# Side-chain swaps in a nanobody against an archaeal DUF192 protein

This site on an archaeal DUF192 domain-containing protein posed a mixed chemical problem: exposed aromatic rings lay among arginines and histidines. A binder had to cover the rings while accommodating the charged and polar groups beside them. None of these nanobodies was made or assayed, and all structures and binding effects were computed.

Target sequence: MRVLNASRKTVLAESVEECRSFWEQTRGMMFRREVVPLMFTFQKPQTVHLHSWFCPGVMDLVFLDDSWEVVELHSEWAPRRSYRSRQDALILLELPAGTIAHSRTAVGDQVHLVK

Starting nanobody: EVQLVESGGGLVQPGGSLRLSCAASGFTFSDLFMYWVRQAPGKGLEWVATIMFDGSQKYYVDSVKGRFTISRDNAKKSLYLQMNSLRAEDTAVYYCARMGDYYDDADNPEEFFKYRGQGTLVTVSS

Predicted structure:
Amino acid sequence: MRVLNASRKTVLAESVEECRSFWEQTRGMMFRREVVPLMFTFQKPQTVHLHSWFCPGVMDLVFLDDSWEVVELHSEWAPRRSYRSRQDALILLELPAGTIAHSRTAVGDQVHLVK
Amino acid sequence: EVQLVESGGGLVQPGGSLRLSCAASGFTFSDLFMYWVRQAPGKGLEWVATIMFDGSQKYYVDSVKGRFTISRDNAKKSLYLQMNSLRAEDTAVYYCARMGDYYDDADNPEEFFKYRGQGTLVTVSS
Repeated sequence: MRVLNASRKTVLAESVEECRSFWEQTRGMMFRREVVPLMFTFQKPQTVHLHSWFCPGVMDLVFLDDSWEVVELHSEWAPRRSYRSRQDALILLELPAGTIAHSRTAVGDQVHLVK
Repeated sequence: EVQLVESGGGLVQPGGSLRLSCAASGFTFSDLFMYWVRQAPGKGLEWVATIMFDGSQKYYVDSVKGRFTISRDNAKKSLYLQMNSLRAEDTAVYYCARMGDYYDDADNPEEFFKYRGQGTLVTVSS
């Protein structure tokens, strides 16, 4: 699955791994060898609580609402940190560091998932 | 109420072995990653090993790789640490731990490993 920033005509991820189940979301990036694109889909829009303990490196966070619009961004989030989103989100993208900058992604941009 | 009770510590000579056990109660043990952490005299809390909820993946701090083995028995709600080829630097109080339910603190092992037992002392000395 590819993830595109339709507003900027850029790519957020060429291939994304979906984390839907409790177990997939609990594990997330933990103990992976490298940062890989992950997509978390929650049961409902919510404040997202995260930690980066045991994550393999710095990552970018993109938070989307139920219309796949970017509602919040957090660039270069380091390991061994916690983060609580300021906006409710239905979808979270965890991406390699620098992806937000390279894709020119901004709050309000429209994101598309392409299978 | 979350309870974790460690046992199996003791005095052992360098090169010796010990097996630590942890009895868990008050939470759904099979839902959680479990951890061994330790605290050497005068030092902060150090992560030692992690095991996935189903036991399929195990992770270790570099200093214990090849010497320590983490395991779990979800039916008995028990966590284990087999420690072989023990060294003086392994001397510490060892804690069975789970991740806290809520944490705001970045980079604070005391909060990340908030739920832990009383510990069991391992002394490696000739």

Numbering is sequential along each chain, not by an antibody scheme. Initially, the binder's CDR1, CDR2 and nearby framework covered the target helix bearing W23, T26 and R27, along with loop residues M30, F31 and F54. CDR3 met target H51, W53, F54 and the stretch from R80 to S82.

## F112W

Following F112W in CDR3, the complex was predicted to be far less stable than with the starting design. Binder F112 had nestled against target H51, W53 and F54, whereas the mutant could not be placed reliably. The larger indole probably did not fit among those rings.

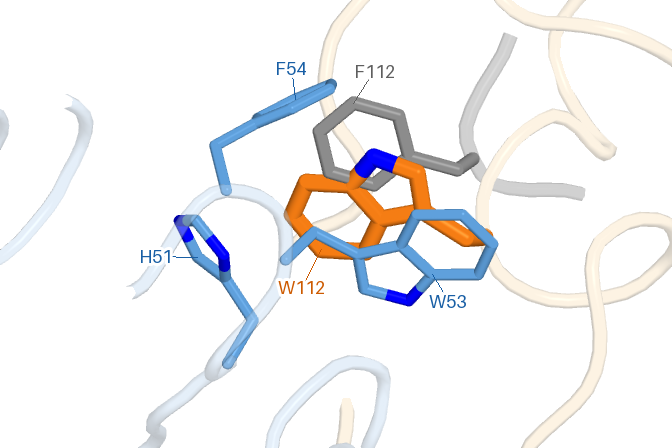
F112W is shown with the old side chain gray, the new one orange and target H51, W53 and F54 blue. Only one of the repeated predictions is pictured each time, with dashes for its possible hydrogen bonds; the text counts only contacts that most of the models share.

## Y59A+F113L

Y59A+F113L fell far short of the running best, still the starting design, in predicted binding. Binder Y59 in CDR2 had rested on target F31, while F113 in CDR3 only grazed target W53 and F54. No dependable pose emerged. Lost aromatic cover was a plausible cause, but neither swap was isolated.

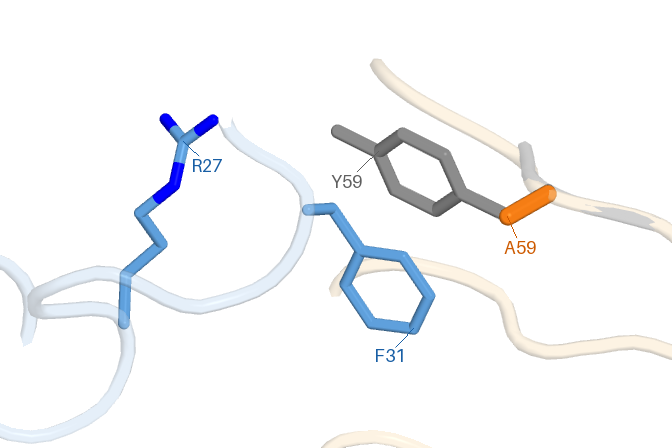
Y59A is overlaid on the earlier design's pose beside target R27 and F31.

## Q57E

The Q57E mutant was expected to bind more tightly than the running best. The CDR2 glutamine had made no lasting contact, whereas glutamate formed a salt bridge with R27 on the target helix, adding a complementary charge with little change in size. Binder A106 also gained a backbone hydrogen bond to target W53 and contact with S82. The swap was carried forward.

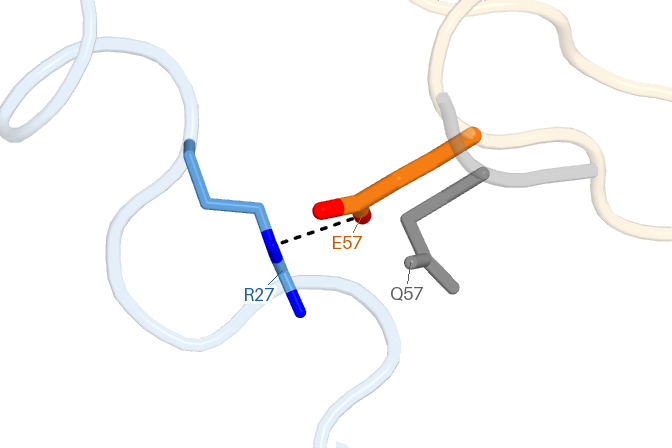
Q57E is shown beside target R27.

## N108S+P109M

With N108S+P109M in CDR3, the modelled complex became far more stable. Binder N108 had lacked a steady partner, and serine only brushed target W53. Methionine lay against W53, as proline had. Binder Y103 and A106 gained backbone hydrogen bonds to target R84 and S82 respectively, although D107 lost its backbone bond to target R80.

Replacing the rigid proline may have let the loop settle along the target strand, but the two swaps could not be credited separately. Both joined Q57E in the running best.

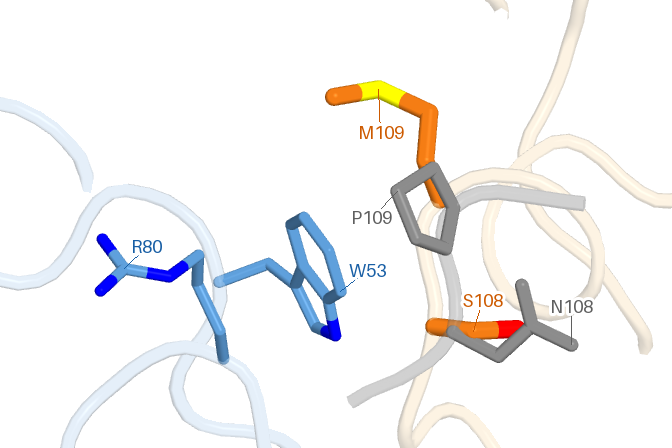
N108S+P109M is shown with target W53 and R80.

## F53P+A106S

F53P+A106S was predicted to underperform the running best by a wide margin. Proline in CDR2 still touched target W23, as phenylalanine had. In CDR3, serine lacked alanine's backbone hydrogen bonds to target W53 and S82, and neighbouring D107 lost its bonds to S82. This suggested a disturbed CDR3, though proline may also have strained CDR2.

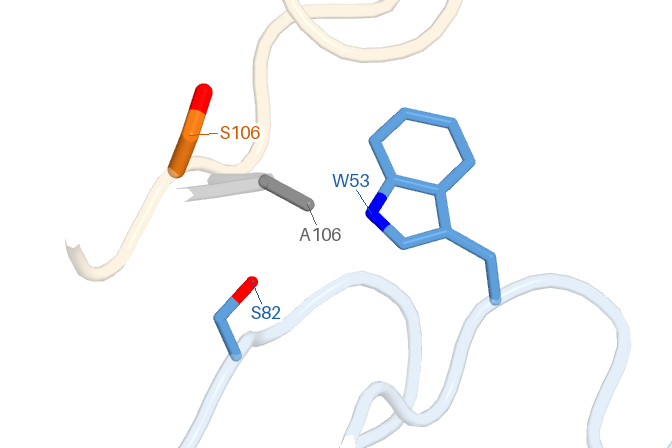
A106S is shown with target W53 and S82.

## M99F+F112H

The M99F+F112H mutant was expected to bind far less tightly than the running best. Binder position 99 in CDR3 stayed against target H51, but H112 kept only W53 from the cluster of H51, W53 and F54. The smaller, more polar imidazole probably filled that space poorly, and extra bulk at 99 may have contributed.

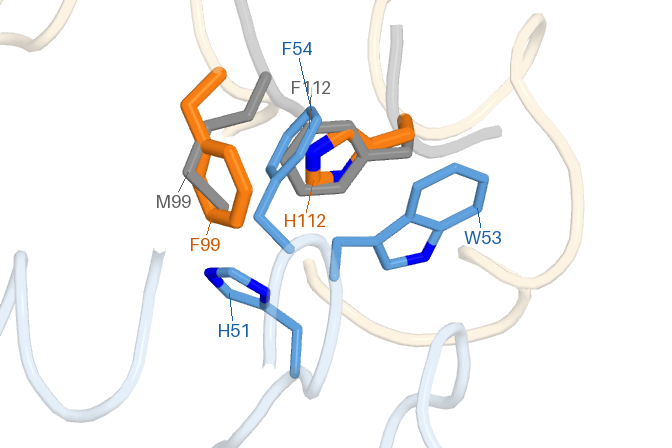
M99F+F112H is shown with target H51, W53 and F54.

## Y59M

After Y59M, the computed complex was far less stable. Methionine still reached target F31, but binder W47 lost contact with that ring, while D31 and Y102 left target F22 and H49 respectively. A flat tyrosine may have organized the packing around F31 in a way that a flexible chain could not.

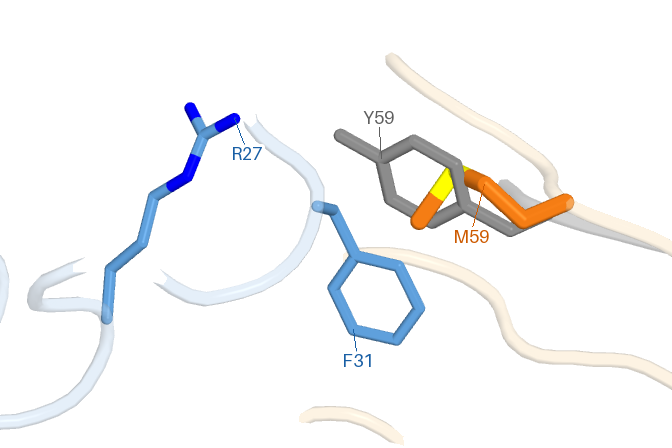
Y59M is shown with target R27 and F31.

## D31L+F112L

D31L+F112L underperformed the running best in predicted binding. Binder position 31 in CDR1 shifted from target F22 to W23. L112 held target W53 but gave up H51 and F54, which gained contacts from binder Y103 and M99 respectively. That repacking may have cushioned the loss without replacing the phenyl ring.

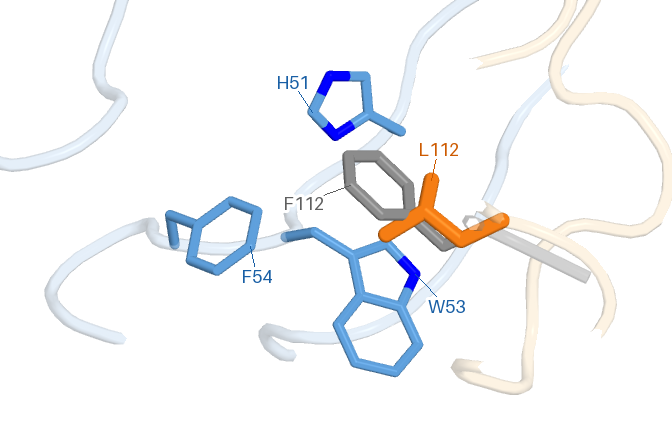
F112L is shown with target H51, W53 and F54.

## Y102G+D105T

The Y102G+D105T mutant was expected to bind much more weakly than the running best. In CDR3, Y102 had leaned on H49 in a target strand, which glycine scarcely reached. Binder position 105 only skimmed target S82 before and after. Losing the ring was a likely cost, as perhaps was removing an acid near the target's arginines.

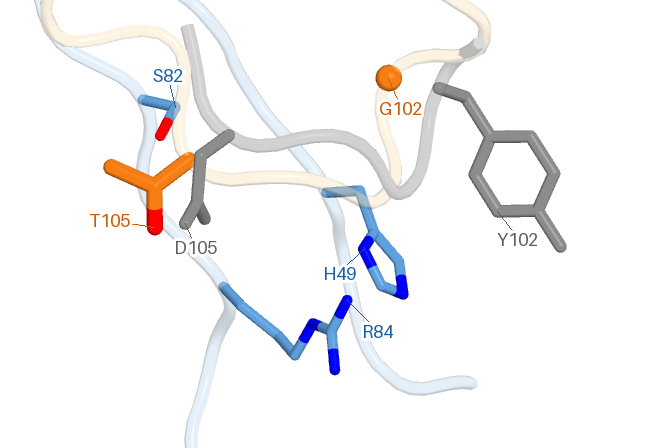
Y102G+D105T is shown with target H49, S82 and R84.

## M109W

Following M109W, the predicted stability of the complex dropped sharply. Tryptophan kept methionine's contact with target W53 and added F54 and R80. However, binder D31, F33 and Y102 lost their respective contacts with target F22, R27 and H49. The bulky ring may have gained local packing by levering the rest of the binder out of position.

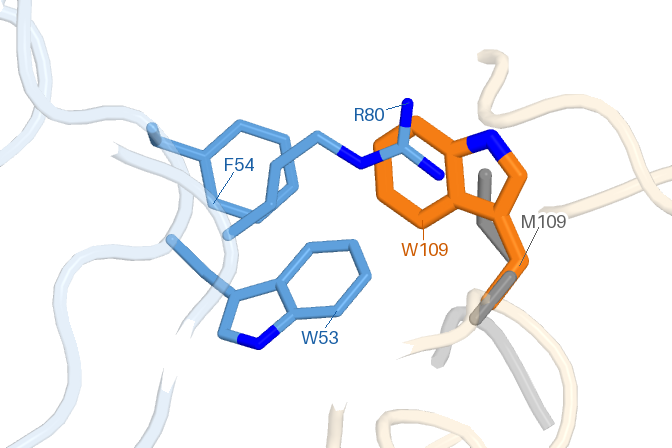
M109W is shown with target W53, F54 and R80.

## A106D

A106D was computed to perform far below the running best. Alanine's backbone had hydrogen-bonded to target W53 and S82, whereas aspartate held no consistent contact. Binder D107 gained a salt bridge with target R81 but lost its bonds to S82. Close loop fit apparently mattered more here than extra negative charge.

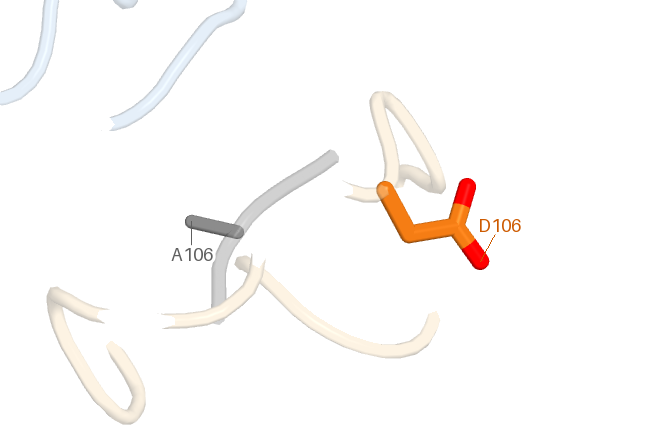
A106D is shown with the old binder overlaid on the new pose and no target residue near enough to draw.

## T50Q+F112W

The T50Q+F112W mutant was expected to bind far less tightly than the running best. Binder T50 in CDR2 had touched target F31, and F112 the cluster of H51, W53 and F54, but the mutant had no trustworthy pose. F112W alone had behaved similarly, so glutamine's effect remained unknown.

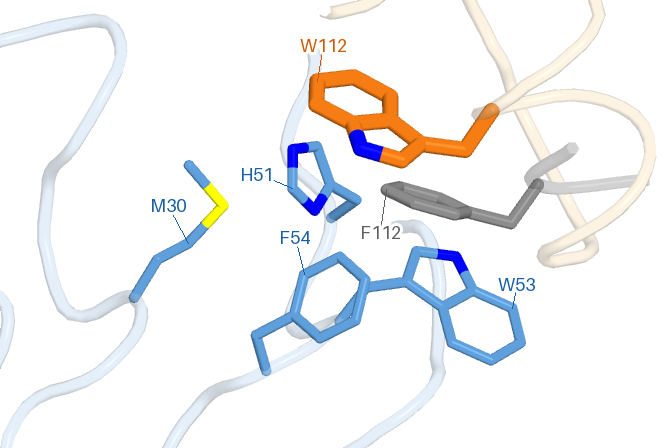
F112W is shown with target M30, H51, W53 and F54.

## S30V+S108A

With S30V+S108A, the modelled complex was far less stable. Binder positions 30 in CDR1 and 108 in CDR3 remained at the fringes of target W23 and W53 respectively, so their own contacts did not explain the result. Binder Y103 and A106 lost backbone bonds to target R84 and S82, suggesting an indirect effect on loop shape.

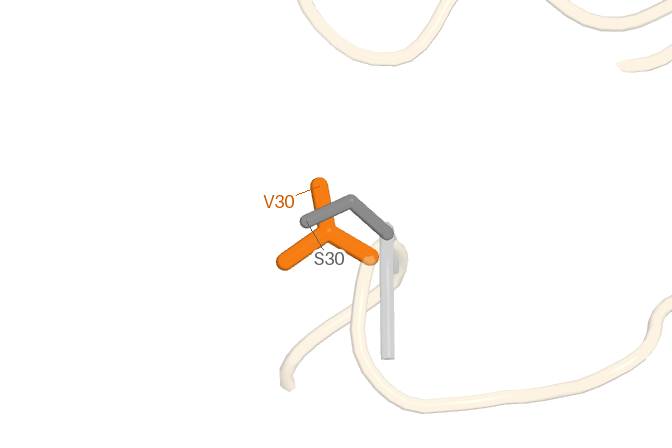
S30V is shown with no target residue near enough to draw.

## F53Y

F53Y performed about like the running best in predicted binding. Either ring lay against target W23, so the added hydroxyl seemed tolerated. Binder Y102 gained a hydrogen bond to the backbone of target H49 without clear benefit, and the swap was not kept.

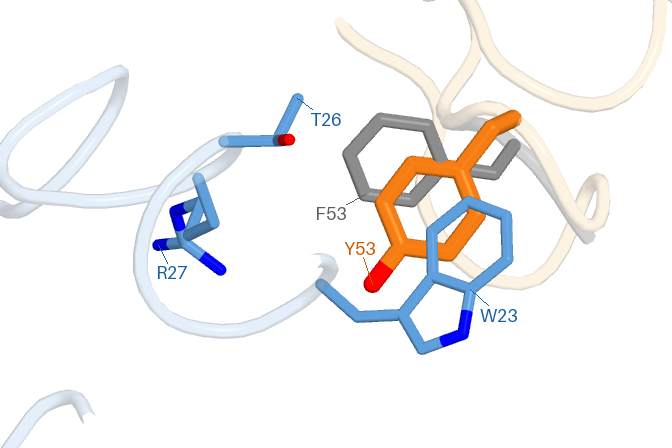
F53Y is shown with target W23, T26 and R27.

## T50V+S108V

The T50V+S108V mutant was expected to bind much more weakly than the running best. The valines preserved position 50's contact with target F31 and position 108's glancing touch on W53. Binder F33 left target F31, and the backbone bonds from Y103 to target R84 and A106 to target S82 disappeared again. Both mutants that removed the S108 hydroxyl lost these bonds, hinting that serine supported the loop, though each carried another swap.

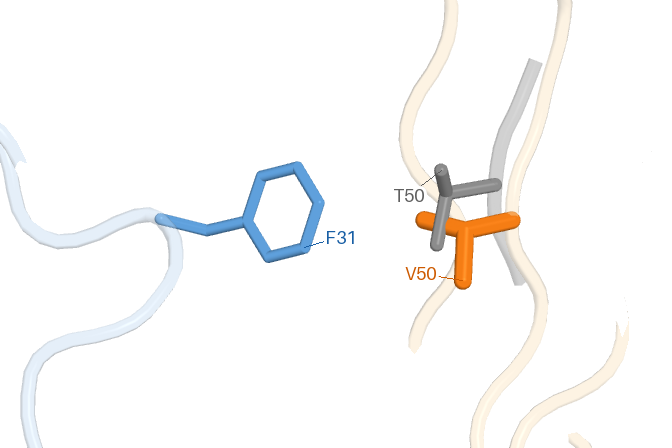
T50V is shown with target F31.

## L32Y+Y103G

Following L32Y+Y103G, the complex was predicted to be more stable. Binder position 32 in CDR1 had no steady contact in either form, and G103 kept the backbone bond to target R84, which needed no side chain. Elsewhere, binder M52 and F53 gained packing against target R27 and F22 respectively, and Y102 bonded to the backbone of target T47, while F33 left target F31. The benefit was probably indirect and could not be assigned to either swap. Both were kept.

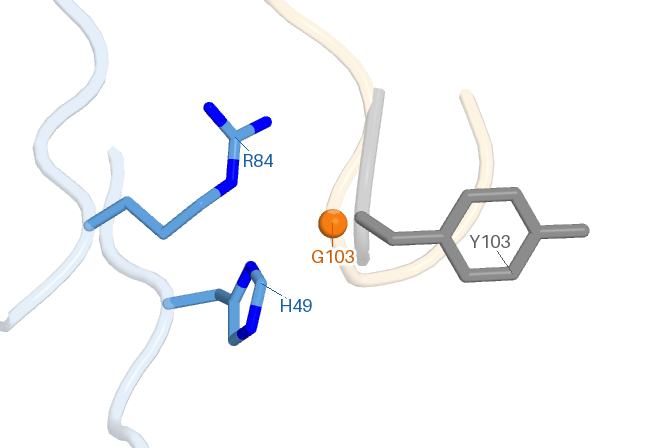
Y103G is shown with target H49 and R84.

## What the predictions favored

The best design overall carried L32Y+Q57E+Y103G+N108S+P109M. It had a confidently modelled interface and was predicted to bind far better than the start.

Final nanobody: EVQLVESGGGLVQPGGSLRLSCAASGFTFSDYFMYWVRQAPGKGLEWVATIMFDGSEKYYVDSVKGRFTISRDNAKKSLYLQMNSLRAEDTAVYYCARMGDYGDDADSMEEFFKYRGQGTLVTVSS

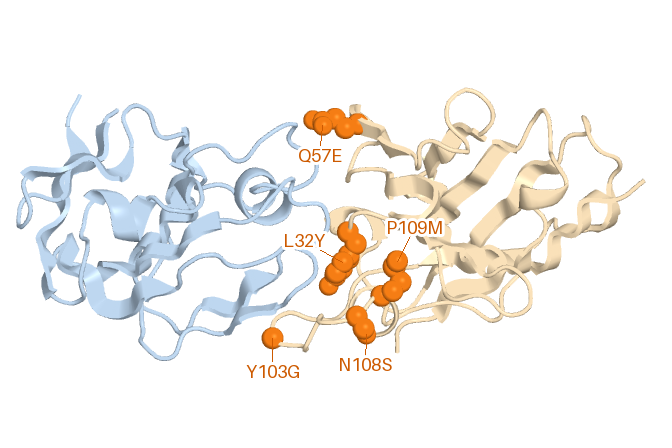
The final complex is shown with the target pale blue, the binder pale orange and the side chains that differ from the start as orange spheres.

The predictions favored closely sized hydrophobic cover for the target's rings: binder F112 against H51, W53 and F54, M109 on W53, and Y59 with W47 and T50 around F31. Either phenylalanine or tyrosine at binder position 53 suited target W23, and Y102 covered target H49.

On the polar side, they favored glutamate at binder position 57 opposite target R27, and a CDR3 hydrogen-bonded along target S82 and R84. That loop carried small residues at G103, A106 and S108, with D105 pairing with target R84 and D107 bonding to target S82.

They disfavored tryptophan at binder positions 109 or 112, removing the ring at 59, and aspartate at 106. Paired swaps also cautioned against shrinking binder F112 or Y102 and replacing S108. Added bulk or charge was best avoided wherever it displaced existing contacts.